The binder covers a mostly helical face of a bacterial response regulatory domain-containing protein. Hydrophobic and aromatic side chains make up the middle of this surface, with charged and polar groups around them. The binder is a 74-residue minibinder that lays two helices across it.

Target sequence: MTPDITPLPAPAGHRILIVESEVAAADELARLMGEMGHTVQVAADARSALFGLQDFEPHLVLLGTYLADMPGYELSSILRGAAQYSSHFRHVGLLYVADRHKVLKHRFVGAPEVPIAHYIFKPLNGAEVREKVTRALRENAP

Starting binder sequence: DRRRHLRRIRRFLPMLIRLIRFFARRGGPSSQRKVKSLARIAIDALKELKADHPGNADFVEKMLKVVEKIEAQQ

Predicted complex (target, then binder):
């Protein structure tokens, strides 16, 4: 018999901010991060994400493509600008949550500076999410 | 609780205004879009603070003028 209510903590115990307007995707990402032992906060829009950057101080942001108050790419541009401004944000990792079809169509034109390894594709795959999150946390460790 | 939320807004606003100033100084269409987006967020947060804290009216009005001035200069 396996307990179903207490995830095992991950060795790192990192803080993950999920910025995603699609409720089903946000819930699944939160579940996966919790199973890995991470502390999770969910923001459904850019305003809530900015609150989280201040108060939650995430090690990693999982950023959806579409948010109610601005496009996800605009928020990512704001985050990268903040890294230039303040060391507080300099080491915050970033992974994009996007539809596979849209990314594959635009990887040569739309966002050429963002490697495929920095994308988590919908529909979500648990093994992919775990691998990419683990890698991102390692790459952004101080 | 509502009091905790308003405290978060007060701590949040200085960071947000600094980001707005940063992008406003850089200039250009991309930075102007960021200024407008961040300014809207700041204005909405200030209106929440004003609605629930009449004693902070002077602080809120001062901050609104700062944000609006930056936005108008874009």
């Amino acid at each position: 018999m396996t307990p179903d209510i207490t995830p095992l903590p991950a060795p790192a115990g990192h803080r993950i901010l999920i910025v995603e307007s699609e409720v089903a995707a946000a819930d699944e990402l939160a579940r996966l991060m919790g199973e890995m032992g991470h502390t999770v906060q969910v923001a459904a829009d850019a305003r809530s994400a900015l609150f989280g950057l201040q108060d939650f101080e995430p090690h990693l942001v999982l950023l959806g493509t579409y948010l109610a108050d601005m496009p996800g790419y605009e928020l990512s541009s704001i985050l990268r600008g903040a890294a230039q401004y303040s060391s507080h944000f300099r080491h915050v990792g970033l992974l994009y949550v996007a539809d596979r079809h849209k990314v594959l169509k635009h990887r040569f034109v739309g966002a050429p500076e963002v490697p495929i390894a920095h994308y988590i594709f919908k529909p979500l795959n648990g093994a992919e999410v775990r691998e990419k999150v683990t890698r991102a946390l390692r790459e952004n460790a101080p | 609780d509502r009091r905790r939320h308003l405290r978060r807004i007060r701590r949040f606003l200085p960071m947000l205004i600094r980001l707005i100033r940063f992008f406003a100084r850089r200039g250009g269409p991309s930075s102007q879009r960021k200024v407008k987006s961040l300014a809207r967020i700041a204005i909405d947060a200030l209106k929440e603070l004003k609605a629930d804290h009449p004693g902070n009216a002077d602080f809120v009005e001062k901050m609104l003028k700062v944000v609006e001035k930056i936005e108008a200069q874009q």

All structures and outcomes here are computed rather than measured, so every effect on binding should be read as a prediction.

In the starting model, the binder's first helix forms salt bridges from R8 and R11 to target D55. Binder I9 and F12 rest on target F51, with F12 also reaching L50. Farther along, binder M15, R18, L19, F22 and F23 cover a patch made of target Q54, I78, G81, A82, Y85 and F89. On the second helix, binder K34 meets target S77 and I78, L38 sits against I78, and I41 and E48 engage target R47.

## Trial 1: R8E

Binder R8, on the first helix, forms a salt bridge with target D55, and R8E reverses its charge. The variant ranks worse than the starting design. E8 only grazes target F51 and the salt bridge is gone, although binder R26 gains a hydrogen bond to target Q84. Placing a carboxylate near an aspartate probably turns an attraction into a repulsion. R8 stays.

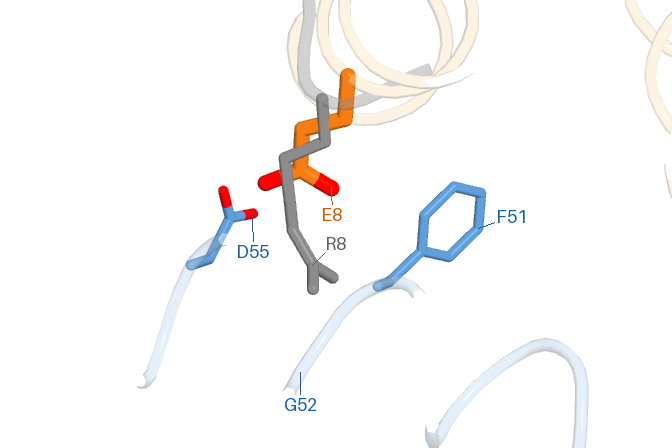
R8E beside target F51, G52 and D55, with the old side chain in gray, the new one in orange and the target's residues in blue. Dashes in these pictures mark polar contacts in a single prediction; the text goes by what most predictions agree on, which may be fewer bonds.

## Trial 2: F12W

F12W enlarges the first-helix aromatic ring that lies against target L50 and F51. Predicted binding is weaker. The binder takes a different pose, in which W12 contacts target G81, A82 and Y85. The indole may be too bulky for the space that phenylalanine occupies, so that the helix settles elsewhere. The starting design remains the best so far.

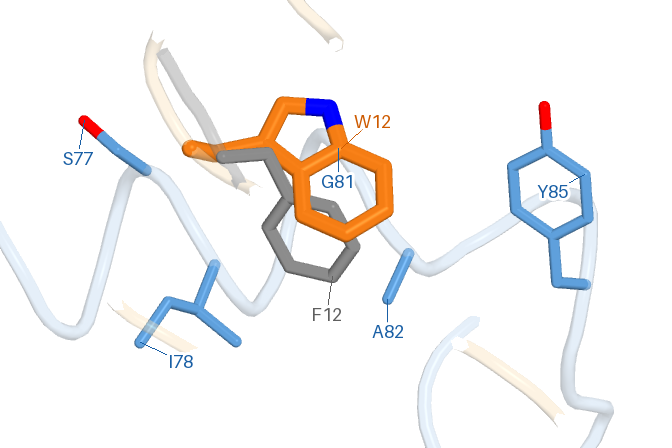
F12W with target S77, I78, G81, A82 and Y85, the old binder laid onto the new pose.

## Trial 3: R18N

Binder R18 leans on target Y85 from the first helix. R18N replaces this long, positive side chain with a short, neutral amide. The modelled interface improves, and the variant becomes the best design so far.

N18 still touches Y85. The neighboring binder L19 now reaches target Y85 and F89, and binder R26 hydrogen-bonds to target Q84, while binder M15 loses touch with target Q54. A smaller residue may let this part of the helix sit more snugly against the aromatic patch, and it also removes a charge from an arginine-rich helix.

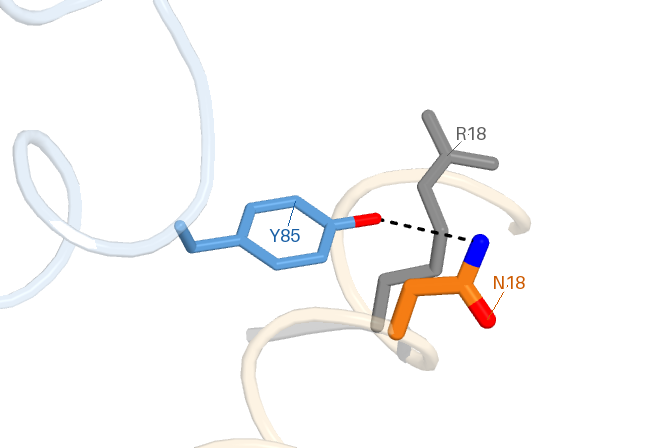
R18N next to target Y85.

## Trial 4: H5V

Near the start of the first helix, binder H5 makes only a glancing contact with target R47. H5V puts a small, branched hydrophobic residue there. The design ranks far worse, and the model no longer places the binder with confidence. So slight a contact does not explain the result. Valine's modest helix propensity could unsettle this end of the binder, but that is a guess. H5 is retained.

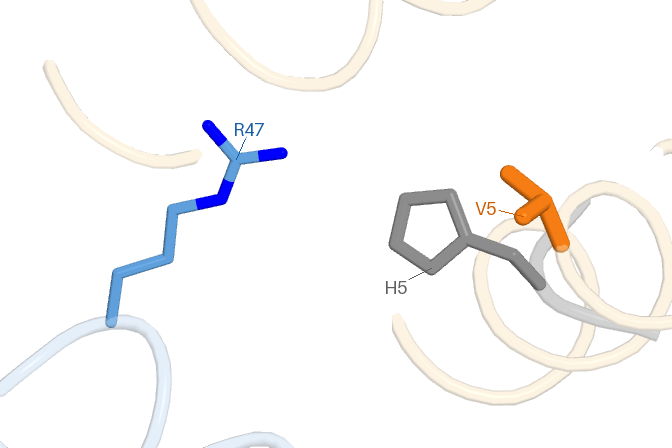
H5V near target R47.

## Trial 5: F22G

F22G removes the whole side chain of a first-helix residue that rests on target Y85. Predicted binding is about the same. G22 forms a backbone hydrogen bond to Y85, binder F23 takes up packing against that ring, and binder M15 regains target Q54. A salt bridge between binder R33 and target E74 disappears. The new contacts may make up for the missing phenyl ring, but with no net gain the design keeps F22.

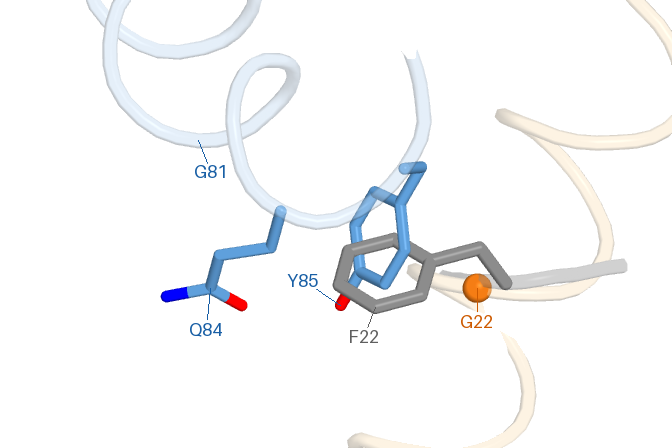
F22G with target G81, Q84 and Y85.

## Trial 6: L38A

On the second helix, binder L38 sits against target I78, and L38A trims it to a methyl group. Predicted binding is much weaker, and no reliable pose emerges. Leucine probably fills a hydrophobic space between the binder's helices and I78 that alanine cannot span. It may also help hold those helices together. The substitution is dropped.

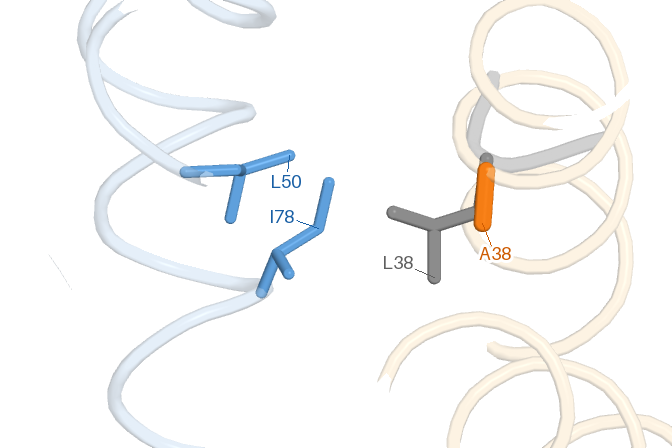
L38A with target L50 and I78, the variant laid onto the earlier design's pose.

## Trial 7: K34H

Binder K34, on the second helix, hydrogen-bonds to target S77 and lies along S77 and I78. K34H exchanges its flexible chain for an imidazole ring. This variant is predicted to bind better, so K34H joins R18N in the best design so far.

H34 hydrogen-bonds to both E74 and S77 of the target and packs against E74 and I78. Elsewhere, binder M15 returns to target Q54, while the R26 hydrogen bond to target Q84 and the R33 salt bridge to target E74 are lost. A compact ring with polar nitrogens seems well suited to a spot where an acid and a hydroxyl border a hydrophobic side chain.

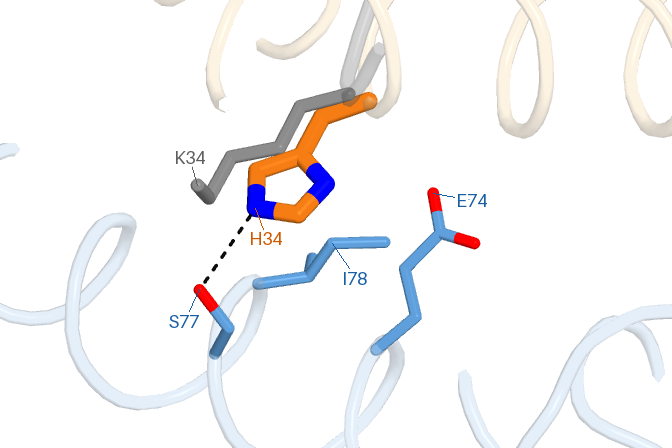
K34H among target E74, S77 and I78.

## Trial 8: R11V

R11V puts a short, nonpolar side chain in place of the first-helix arginine that forms a salt bridge with target D55. The ranking hardly moves. V11 loses the salt bridge and just brushes target Q54. This ion pair apparently adds little, perhaps because water competes for it, in contrast to the cost of reversing the charge at binder position 8. The best design so far is unchanged.

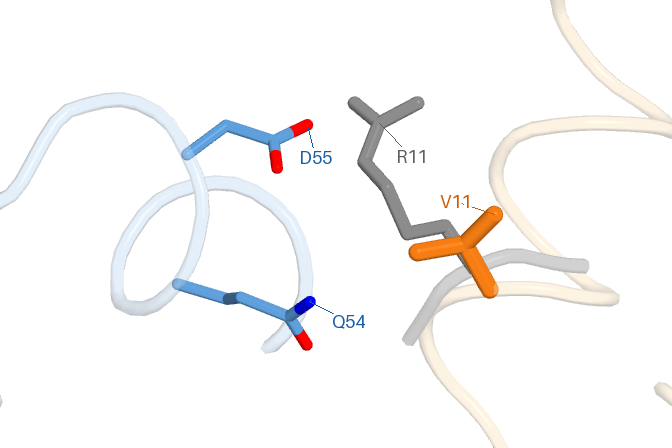
R11V beside target Q54 and D55.

## Trial 9: L19A

Binder L19 reaches from the first helix to target A82, Y85 and F89, and L19A shortens it. The variant is predicted to bind about as well as the best design so far. A19 keeps only a faint contact with Y85, while binder F22 picks up target Q84. In this sequence, the surrounding residues may compensate for the lost packing. L19 is kept.

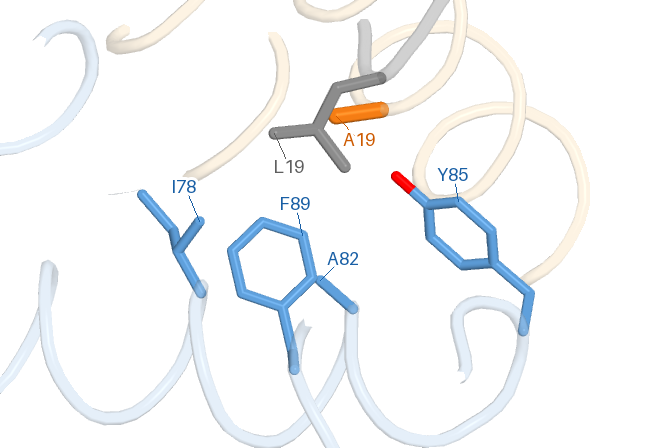
L19A with target I78, A82, Y85 and F89.

## Trial 10: R11Y

Binder R11, still paired with target D55, becomes a large aromatic residue in R11Y. The modelled interface neither improves nor deteriorates appreciably. Y11 lies against target Q54 and gives up the salt bridge. Together with the valine result, this suggests that the position has room for very different shapes and does not depend on pairing with D55. The substitution is not carried forward.

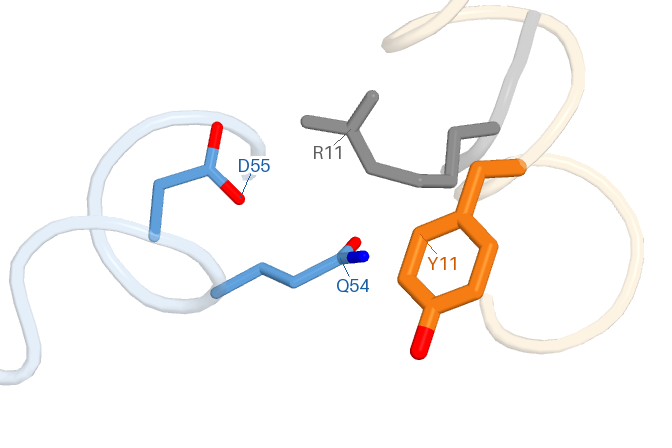
R11Y beside target Q54 and D55.

## Trial 11: H34M

Binder H34 hydrogen-bonds to target E74 and S77 and rests on E74 and I78. H34M offers a flexible, nonpolar side chain at this second-helix position. The variant ranks worse. The pose changes, and M34 ends up against target L50, F51 and Q54. Methionine cannot reproduce the hydrogen bonds that histidine or lysine makes here, which suggests that polar contacts at this position help fix the binder's placement. H34 stays.

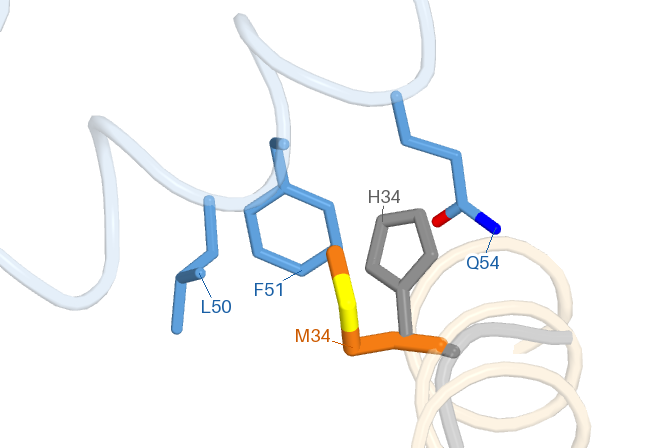
H34M with target L50, F51 and Q54, the old binder laid onto the new pose.

## Trial 12: R11K

R11K keeps the positive charge of the binder residue paired with target D55, but swaps its guanidinium for an amine. Predicted binding is stronger, and the best design so far now carries R11K/R18N/K34H.

K11 packs against target Q54 without retaining the salt bridge, and binder R26 again hydrogen-bonds to target Q84. Touching Q54 cannot be the whole explanation, since tyrosine does so with no gain. Lysine may combine that packing with a favorable charge in the neighborhood of D55, though the contacts do not settle the matter.

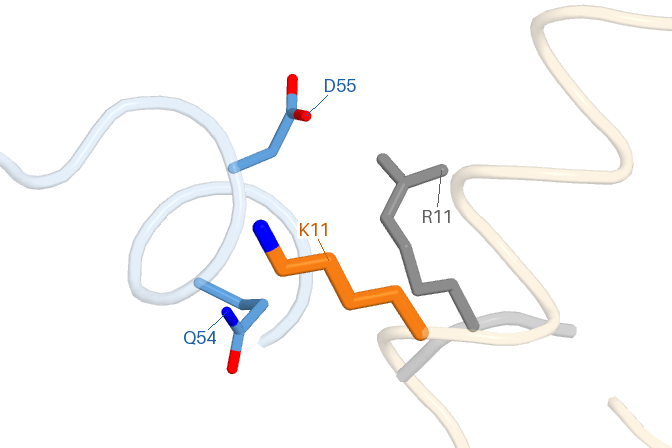
R11K beside target Q54 and D55.

## Trial 13: L19A

L19A is now made in the design carrying K11, where binder L19 rests on target A82. This time the modelled interface deteriorates. A19 forms a backbone hydrogen bond to target Y85, and binder M15 and F22 gain contacts with target F89 and Q84, respectively. However, binder K11 leaves target Q54, and binder R26 loses its hydrogen bond to Q84.

Both lost contacts arrived with R11K, so shortening L19 may disturb the arrangement that lysine favors. A substitution that is neutral in one sequence can be costly in a close relative. The leucine remains.

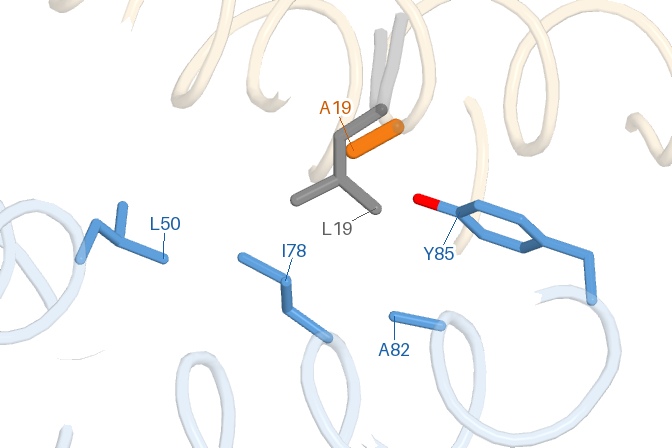
L19A with target L50, I78, A82 and Y85.

## Trial 14: D44S

Binder D44, on the second helix, lies at the fringe of contact with target R47. D44S removes its negative charge. The variant is predicted to bind worse. S44 is just as marginal a neighbor of R47. Meanwhile, binder H34 shifts its packing from target E74 to S77, and binder R33 forms a salt bridge with E74. Aspartate may attract R47 over a distance without pairing with it directly, although the contacts give no clear cause. D44 is retained.

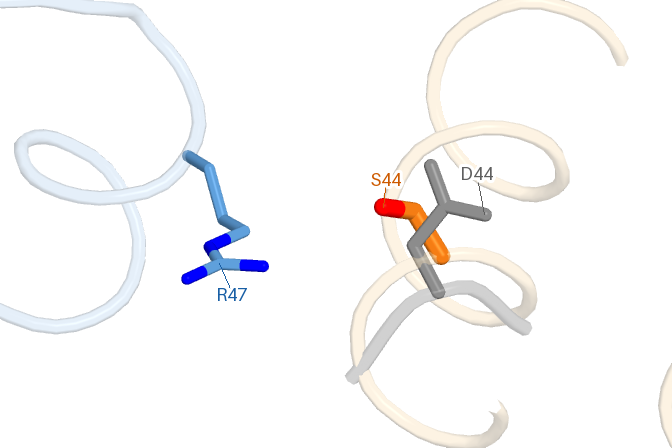
D44S near target R47.

## Trial 15: S37K

The small binder residue S37 hydrogen-bonds to target E74 from the second helix. S37K places a long, positive side chain beside that acid. Predicted binding is far weaker.

K37 lies against target M70 and E74, with no salt bridge to replace the hydrogen bond. Binder R8, K11 and R33 lose their packing on target D55, Q54 and E74, respectively, while binder I9 gains target F51. Lysine is probably too long for this spot and shifts both helices, despite its complementary charge. The design keeps S37.

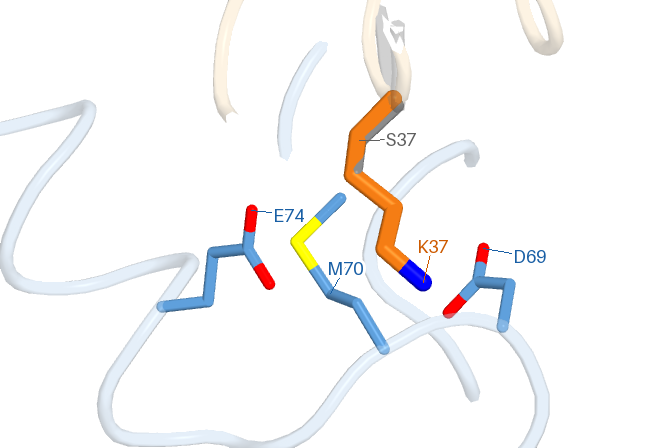
S37K with target D69, M70 and E74.

## Trial 16: R33L

Binder R33 lies along target E74, and R33L makes this second-helix position hydrophobic. The variant ranks about level with the best design so far. L33 also packs on E74. Binder M15 and L19 gain contact with target F89, while binder K11 loses target Q54. The charge at position 33 seems dispensable, consistent with a salt bridge that comes and goes between models. R33 stays in place.

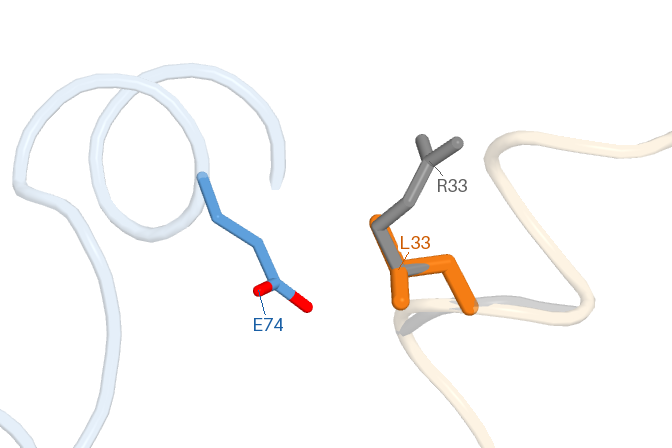
R33L next to target E74.

## Trial 17: L19M

L19M gives the first-helix residue that rests on target A82 a longer, unbranched side chain. Predicted binding is essentially unchanged. M19 reaches target L50, I78 and F89 and makes a backbone hydrogen bond to Y85, and binder M15 adds contacts with L50 and F89. Methionine seems to fill this hydrophobic space about as usefully as leucine, with its greater flexibility perhaps offsetting its wider reach. The substitution is not adopted.

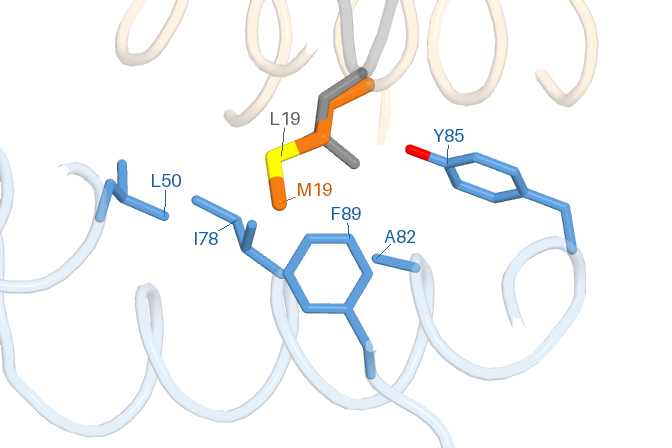
L19M among target L50, I78, A82, Y85 and F89.

## The final design

The best design overall carries R11K/R18N/K34H. It ranks far better than the starting design, and its interface is predicted with confidence.

Final binder sequence: DRRRHLRRIRKFLPMLINLIRFFARRGGPSSQRHVKSLARIAIDALKELKADHPGNADFVEKMLKVVEKIEAQQ

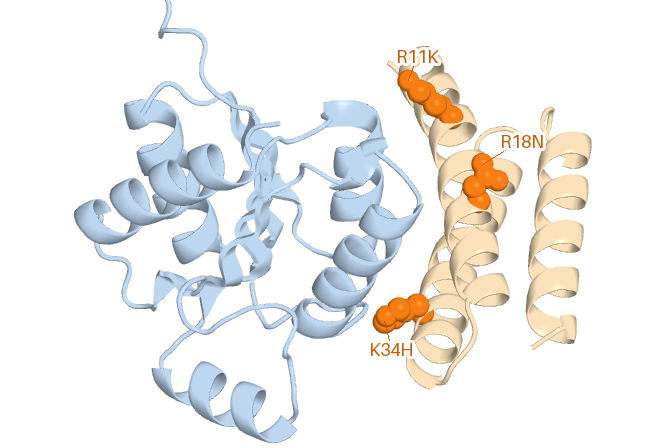
The whole final complex, with the target in pale blue, the binder in pale orange and the side chains that differ from the start as orange spheres.

## What this target wants from a binder

The predictions favor a closely fitted hydrophobic center, with phenylalanine at binder position 12 against target L50 and F51, and leucine at 38 against target I78. Enlarging the former or trimming the latter costs the binder its pose. Position 19 takes leucine or methionine, while tolerance of alanine depends on the rest of the sequence. Binder F22 and F23 cover the area around target G81, although the F22 ring appears expendable.

Around target E74 and S77, the models prefer compact hydrogen-bonding residues: histidine at binder position 34 and serine at 37. Methionine at 34 and lysine at 37 are disfavored, whereas position 33 accepts either arginine or leucine. Beside target Y85, asparagine at binder position 18 ranks better than arginine.

Near target Q54 and D55, the predictions favor arginine over an acid at binder position 8, and lysine at the otherwise tolerant position 11. Near target R47, they favor keeping binder D44 and H5, even though both make little direct contact. Binder I41 and E48 also engage R47 but are untested. Overall, predicted binding benefits from side chains of the right size and polarity, and neither extra contacts nor an opposite charge is enough to ensure a gain.